Recognition of an IclR-family regulator by a helical minibinder

The starting design was a 64-residue minibinder that laid two helices against a largely helical patch of its target, an IclR-family transcriptional regulator from Lactobacillaceae. All structures and shifts in binding described here were computed, and none was measured.

Target sequence: MPETKLYGTVVVRAKEILDFIAQSRHAPSLKEISAGINMTKPTVLKILTTLDVLGLVTRSTDGKQYRLGMELFRYGQKVAEDFDIRQIAEAPLSTLRDQTDETINLGILANHRVTLVKKFESPQSVNLKSHIGGSMNLYSSSMGKAILATLDESKLADYLSTIGHLEAITPNTITDTEKLKQDLAHVRERGYSIDNEENEPDVYCLGFSLIKKGELYGAFSITTPKYRMSIDRQEMFITFAKAAQQKIIATL

Starting design: GRRERRRKRLRAVLFALLVATRMARVEVRERMRDGDSEALREAFRRLERFEDALLEALEEVREQ

From the binder's first helix, Phe15, Leu18, Val19, Arg22 and Met23 covered a nonpolar surface formed by the target's Met236 and Phe240. Arg22 also hydrogen-bonded to the backbone of target Gln99, while the binder's Arg25 and Arg33 formed salt bridges with target Asp101 and Asp98, respectively. From the second helix, Leu55, Leu58, Glu59 and Arg62 gathered around target Asp232, the glutamate presenting a like charge and the arginine making a salt bridge. Each round altered the best design so far, called the incumbent, and was compared with it.

1. Asp36Pro/Leu58Met left predicted binding essentially unchanged. Binder position 36, in the loop, made no lasting contact in either form, and methionine at 58 rested against target Asp232 as leucine had. Binder Leu55 lost its contact with target Arg233. The starting design remained the incumbent.

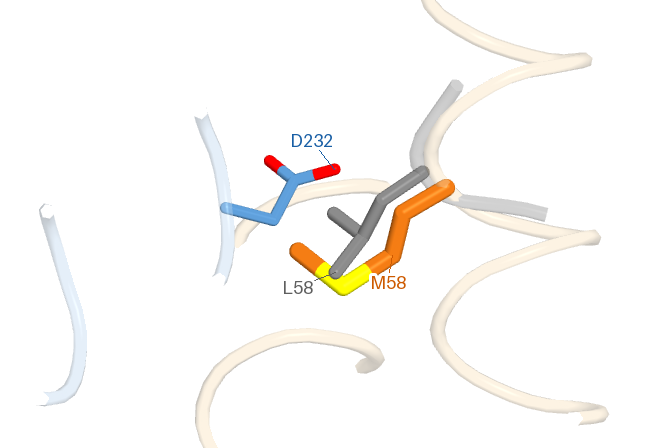
Leu58Met beside target Asp232, with the old side chain in gray, the new one in orange and the target in blue. Throughout, dashed lines are the polar contacts of just the one model drawn; some don't hold up in repeat predictions, and the text doesn't count them.

2. With Leu18Glu/Arg22Lys/Leu58Ala, predicted affinity decreased sharply, and no reliable bound arrangement emerged. The changes put a charge where leucine had covered target Met236, replaced the arginine that reached Gln99 and Phe240, and shortened a side chain beside Asp232. Any of these could have been costly, and none was kept.

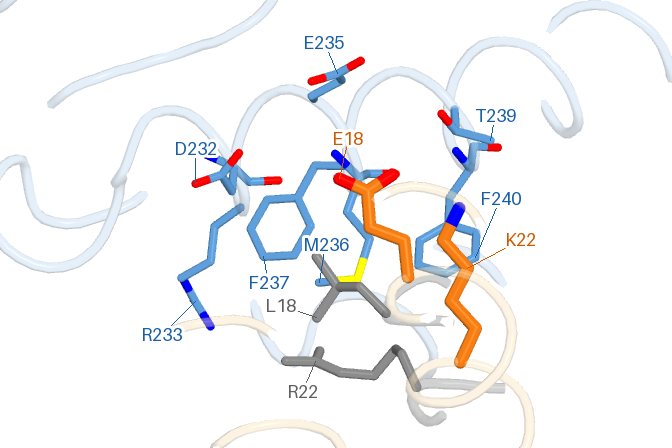
Arg22Lys and Leu18Glu laid onto the incumbent's pose, near target Arg233, Met236 and Phe240.

3. Met23Arg/Val26Ile/Leu58Met was predicted to impair binding severely and was discarded. Binder Ile26 preserved valine's contacts with target Asp98 and Gln99, and Met58 stayed against Asp232, but Arg23 gave up methionine's hold on target Phe240. Losing nonpolar cover for that ring seemed the likeliest cause, although the change was not tested alone.

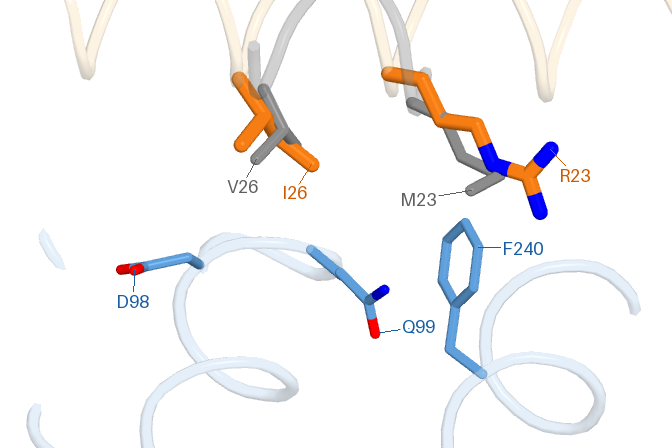
Val26Ile and Met23Arg with target Asp98, Gln99 and Phe240.

4. Phe44His/Leu55Phe was predicted to strengthen binding. Both sites lay in the second helix, where position 44 engaged the target neither before nor after. Phe55 retained leucine's contacts with target Asp232 and Arg233 and also reached Met236, suggesting that the larger ring extended the nonpolar interface. Elsewhere, binder Arg29 gained a hydrogen bond to the backbone of target Asp98. Both changes passed into the new incumbent.

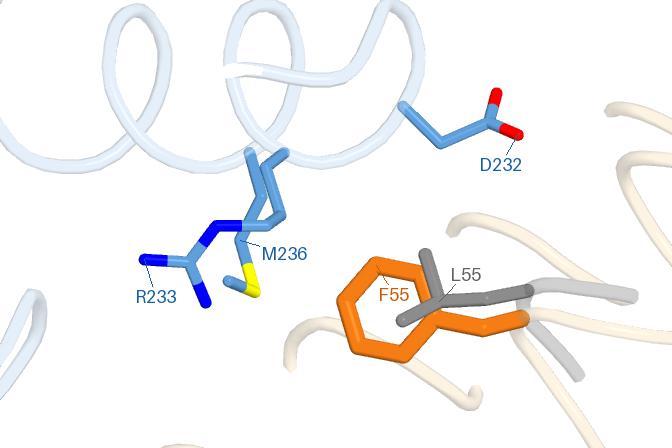
Leu55Phe with target Asp232, Arg233 and Met236.

5. Predicted affinity held level after Phe15Leu/Leu58Met/Glu59Lys, and the incumbent stood. Leu15 met target Glu235 and Met236 as phenylalanine had, and binder Val19 picked up target Thr239. Met58 still leaned on target Asp232, which position 59 only grazed with either charge.

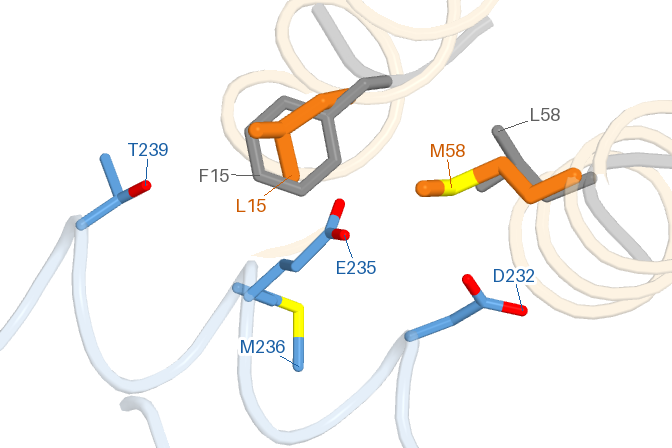
Phe15Leu and Leu58Met with target Asp232, Glu235, Met236 and Thr239.

6. Arg11Tyr/Ala39Glu made no appreciable difference to predicted binding. In the first helix, Tyr11 formed a hydrogen bond to target Asp232 where arginine had found no stable partner, while position 39 in the second helix stayed out of the interface. Despite the added bond, the pair was not retained.

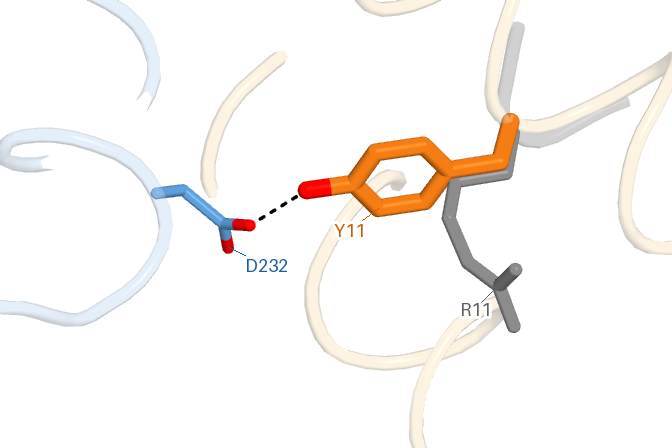
Arg11Tyr with target Asp232.

7. After Glu48Lys/Glu59Lys, predicted binding was unchanged. Neither charge reversal in the second helix produced a salt bridge: position 48 remained without a partner, and 59 still only brushed target Asp232. The binder's Arg22 and Val26 stopped packing against target Gln99, and Arg25 lost its bridge to Asp101. The incumbent was kept.

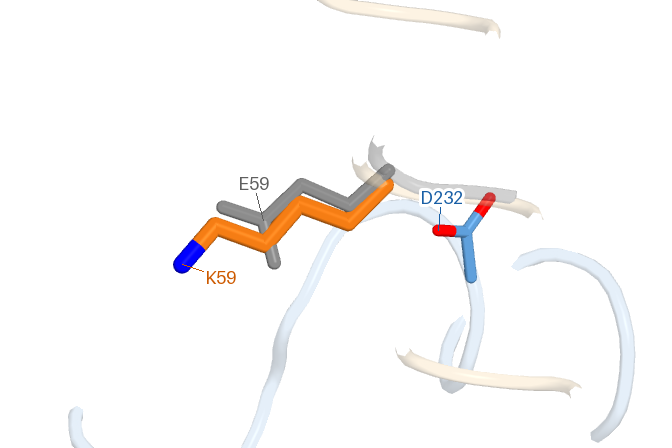
Glu59Lys with target Asp232.

8. The Phe15Leu/Glu30Tyr variant was expected to bind about as well as the incumbent and did not replace it. In the first helix, Tyr30 lay against target Asp98 and hydrogen-bonded to it, as glutamate had not, and Val19 reached target Thr239. However, binder positions 15 and 55 both lost touch with target Met236, so gains and losses may have cancelled.

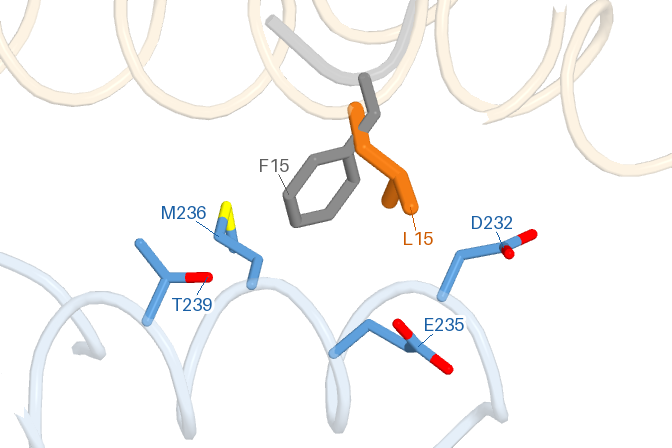
Phe15Leu with target Asp232, Glu235, Met236 and Thr239.

9. Predicted affinity increased with Arg11Tyr/Phe15Leu/Asp34Arg, which became the incumbent. Tyr11 hydrogen-bonded to target Asp232 and this time also packed against Asp232 and Glu235. Leu15 kept phenylalanine's partners, binder Val19 gained target Thr239, and binder Arg25 lost its salt bridge. Perhaps the smaller residue at 15 let the tyrosine, one helical turn away, settle onto the surface, since neither change had brought a gain in rounds lacking the other. Position 34, further along the helix, made no persistent contact, but a contribution from it could not be excluded.

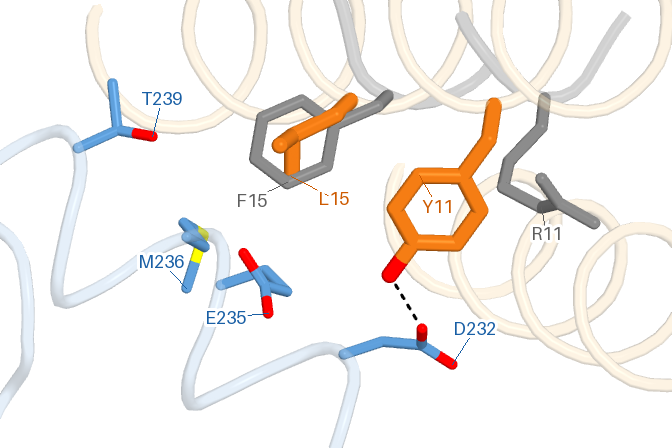
Phe15Leu and Arg11Tyr with target Asp232, Glu235, Met236 and Thr239.

10. Val13Ala/Glu59Lys was predicted to improve binding, and both changes were carried forward. The contacts did not explain why: position 13 in the first helix stayed off the target, and 59 still only skimmed target Asp232. A positive charge near that carboxylate might have helped, yet variants containing Glu59Lys had been neutral in rounds 5 and 7, so neither change could be credited alone.

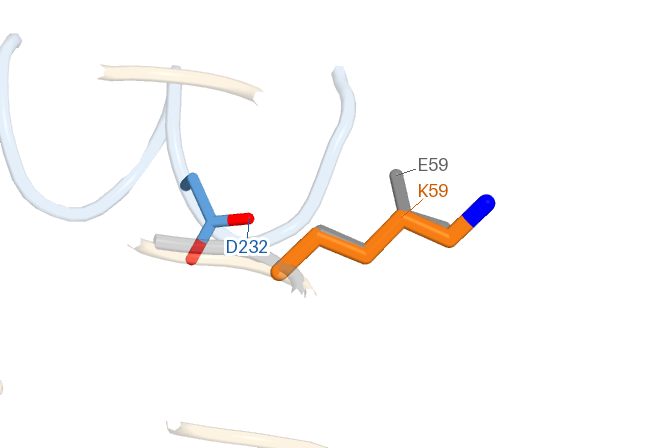
Glu59Lys beside target Asp232.

11. Leu15Ser/Phe55Asn greatly reduced predicted binding and was rejected. The variant could not be placed on the target with confidence. In the incumbent, Leu15 and Phe55 converged on target Met236 from different helices, and smaller, polar side chains would presumably have covered the methionine poorly.

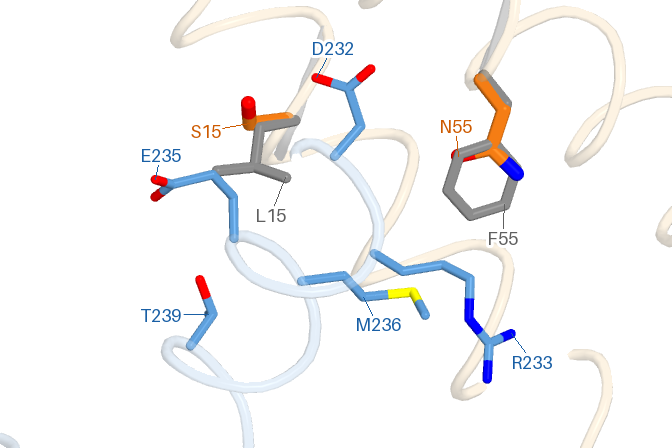
Leu15Ser and Phe55Asn laid onto the incumbent's pose, near target Asp232, Arg233, Glu235 and Met236.

12. Arg31Ala/Glu42Arg was expected to give a far weaker binder and was set aside. No dependable complex was obtained, although neither Arg31 in the first helix nor Glu42 in the second had held the target. Contacts therefore offered no explanation, though an effect on the binder's own fold was conceivable.

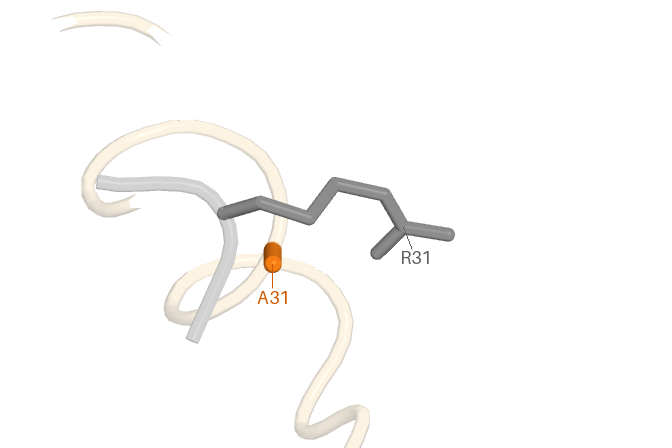
Arg31Ala laid onto the incumbent's pose, with no target residue near enough to draw.

13. Predicted affinity fell steeply with Met23Trp/Phe55Tyr, leaving the incumbent in place. Where methionine had packed against target Phe240, tryptophan merely grazed it and Gln99. Tyr55 kept target Asp232 and Arg233 but lost Met236, and binder Tyr11 slipped off Glu235. Extra bulk at 23 and a hydroxyl at 55 may each have fitted the nonpolar surface badly.

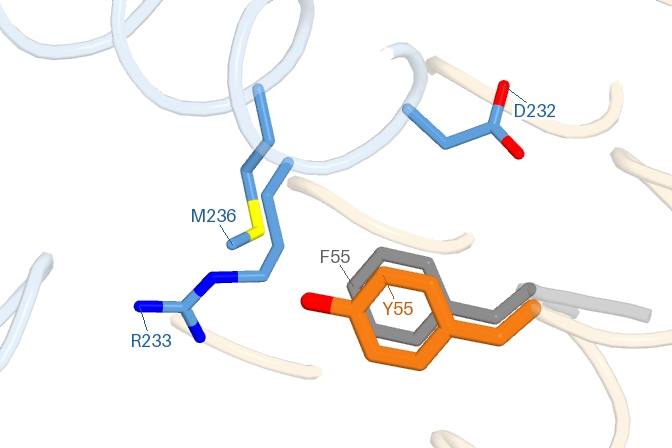
Phe55Tyr with target Asp232, Arg233 and Met236.

14. Val19Gln/Arg29Lys was predicted to weaken binding greatly and was dropped, its binding mode unresolved. Val19 had sat against target Thr239 and Phe240, a site probably ill suited to an amide. Further along the first helix, Arg29 had bound both the backbone of target Asp98 and the carboxylate of Asp101, a double role easier for a branched guanidinium than for lysine's amine.

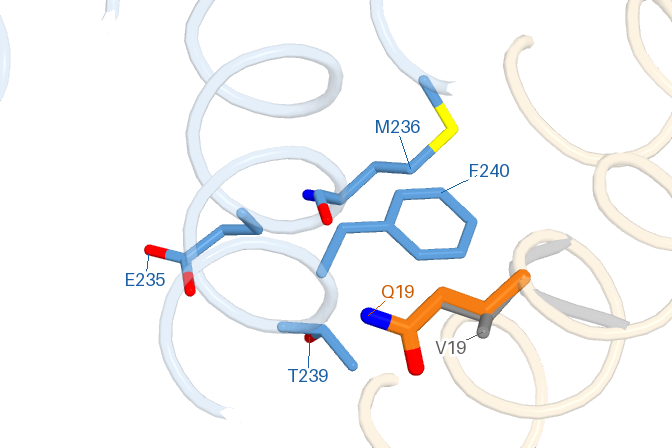
Val19Gln laid onto the incumbent's pose, near target Met236, Thr239 and Phe240.

15. With Arg6Glu/Arg31Ala, predicted binding was much reduced, and the incumbent stayed. The variant had no convincing placement, a result the contacts left unexplained because neither first-helix arginine had engaged the target. Arg31Ala, shared with round 12, came under suspicion but was never isolated.

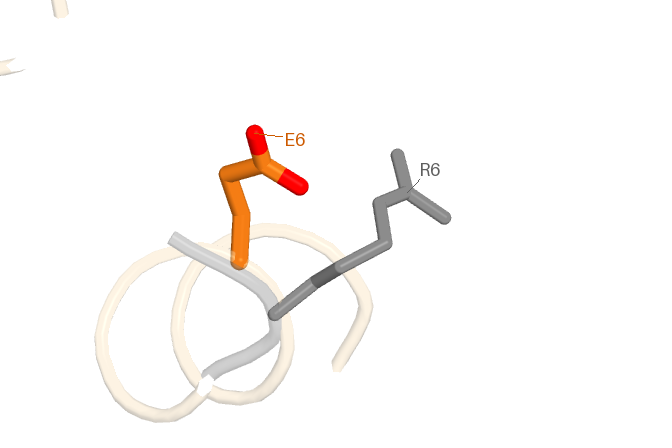
Arg6Glu laid onto the incumbent's pose, with no target residue near enough to draw.

16. Glu42Arg/Lys59Asp decreased predicted affinity and was not adopted. Position 42 remained outside the interface, whereas Asp59 put a negative charge close to target Asp232, which lysine had lightly touched. Repulsion between the carboxylates was a plausible cause, though Glu42Arg had also figured in the loss of round 12.

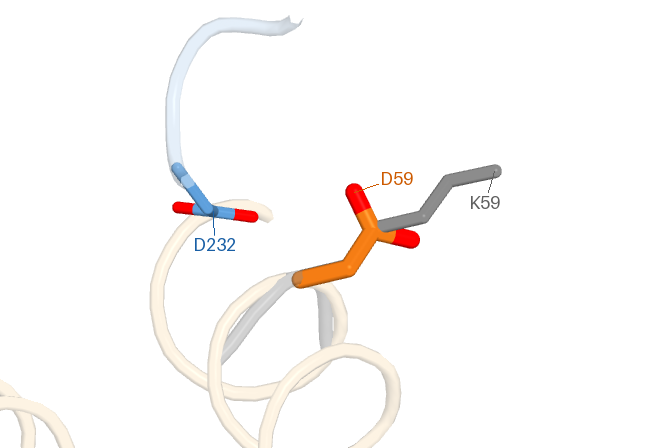
Lys59Asp with target Asp232.

17. Leu18Met/Lys59Phe was predicted to impair binding heavily and was discarded. No trustworthy complex was available to show why. Flexible methionine may have fitted target Met236 less well than branched leucine, or phenylalanine may have been a poor neighbor for the charged target Asp232.

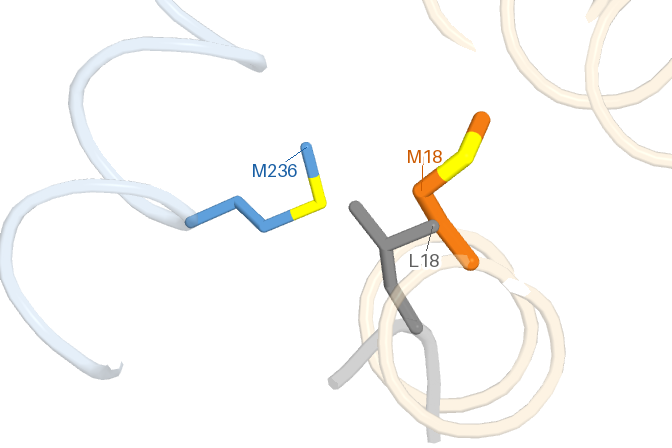
Leu18Met with target Met236.

18. The Tyr11Arg/Leu15Phe/Val19Ile variant was expected to be a weaker binder and was not kept. Restoring arginine removed the tyrosine's hydrogen bond to target Asp232 and its packing against Asp232 and Glu235. Phe15 added target Thr239, Ile19 added Met236, and binder Arg25 regained its bridge to Asp101, but these apparently did not compensate. The result was consistent with Tyr11 and Leu15 working together, although Val19Ile could have shared the blame.

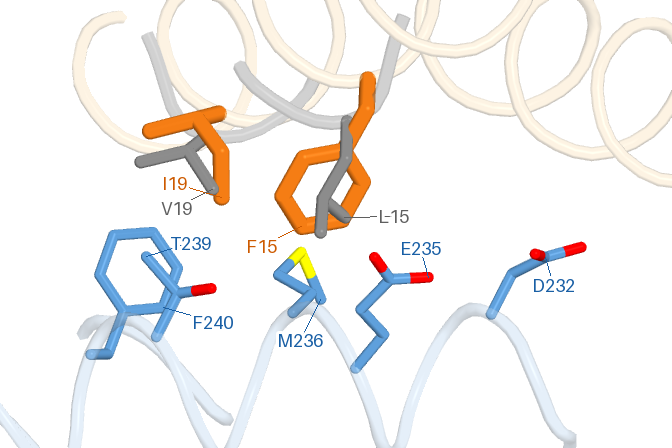
Leu15Phe and Val19Ile with target Glu235, Met236, Thr239 and Phe240.

The best design was the incumbent from round 10, carrying Arg11Tyr/Val13Ala/Phe15Leu/Asp34Arg/Phe44His/Leu55Phe/Glu59Lys. Its interface was modelled with confidence, and its predicted binding was greatly improved over the start.

Final design: GRRERRRKRLYAALLALLVATRMARVEVRERMRRGDSEALREAHRRLERFEDALFEALKEVREQ

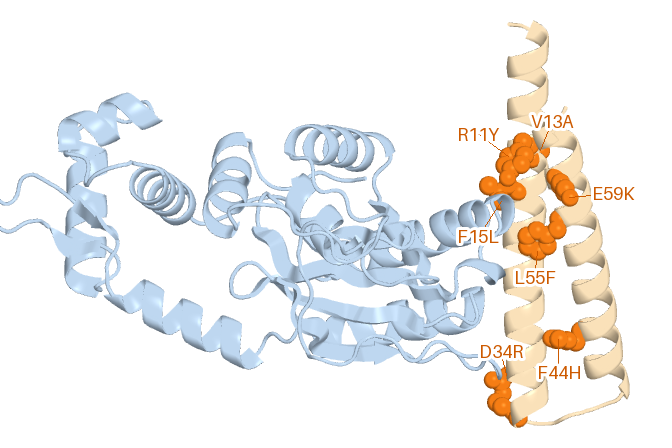
The final complex, with the target in pale blue, the binder in pale orange and side chains that differ from the start as orange spheres.

The predictions favored close nonpolar cover of the target's Met236, Thr239 and Phe240, supplied by the binder's Leu15, Leu18, Val19, Met23 and Phe55. Around this center they favored polar groups matched to an acidic rim: tyrosine at binder position 11, paired with leucine at 15, against target Asp232 and Glu235; arginines at 22 and 29 to reach the target backbone at Gln99 and Asp98, with Arg29 also bridging to Asp101; and arginine at 62 for Asp232. Binder position 58 accepted leucine or methionine, and lysine at 59 avoided a like charge beside target Asp232.

They disfavored variants that put charged or polar side chains into the nonpolar center, tryptophan at 23 together with tyrosine at 55, or lysine in place of the binder's Arg22 or Arg29. Variants lacking binder Arg31 also fared badly, although it lay outside the interface. Because changes always came in groups, these preferences were inferences, and the most consistent was to keep the target's Met236 and Phe240 covered by well-fitting hydrophobic side chains.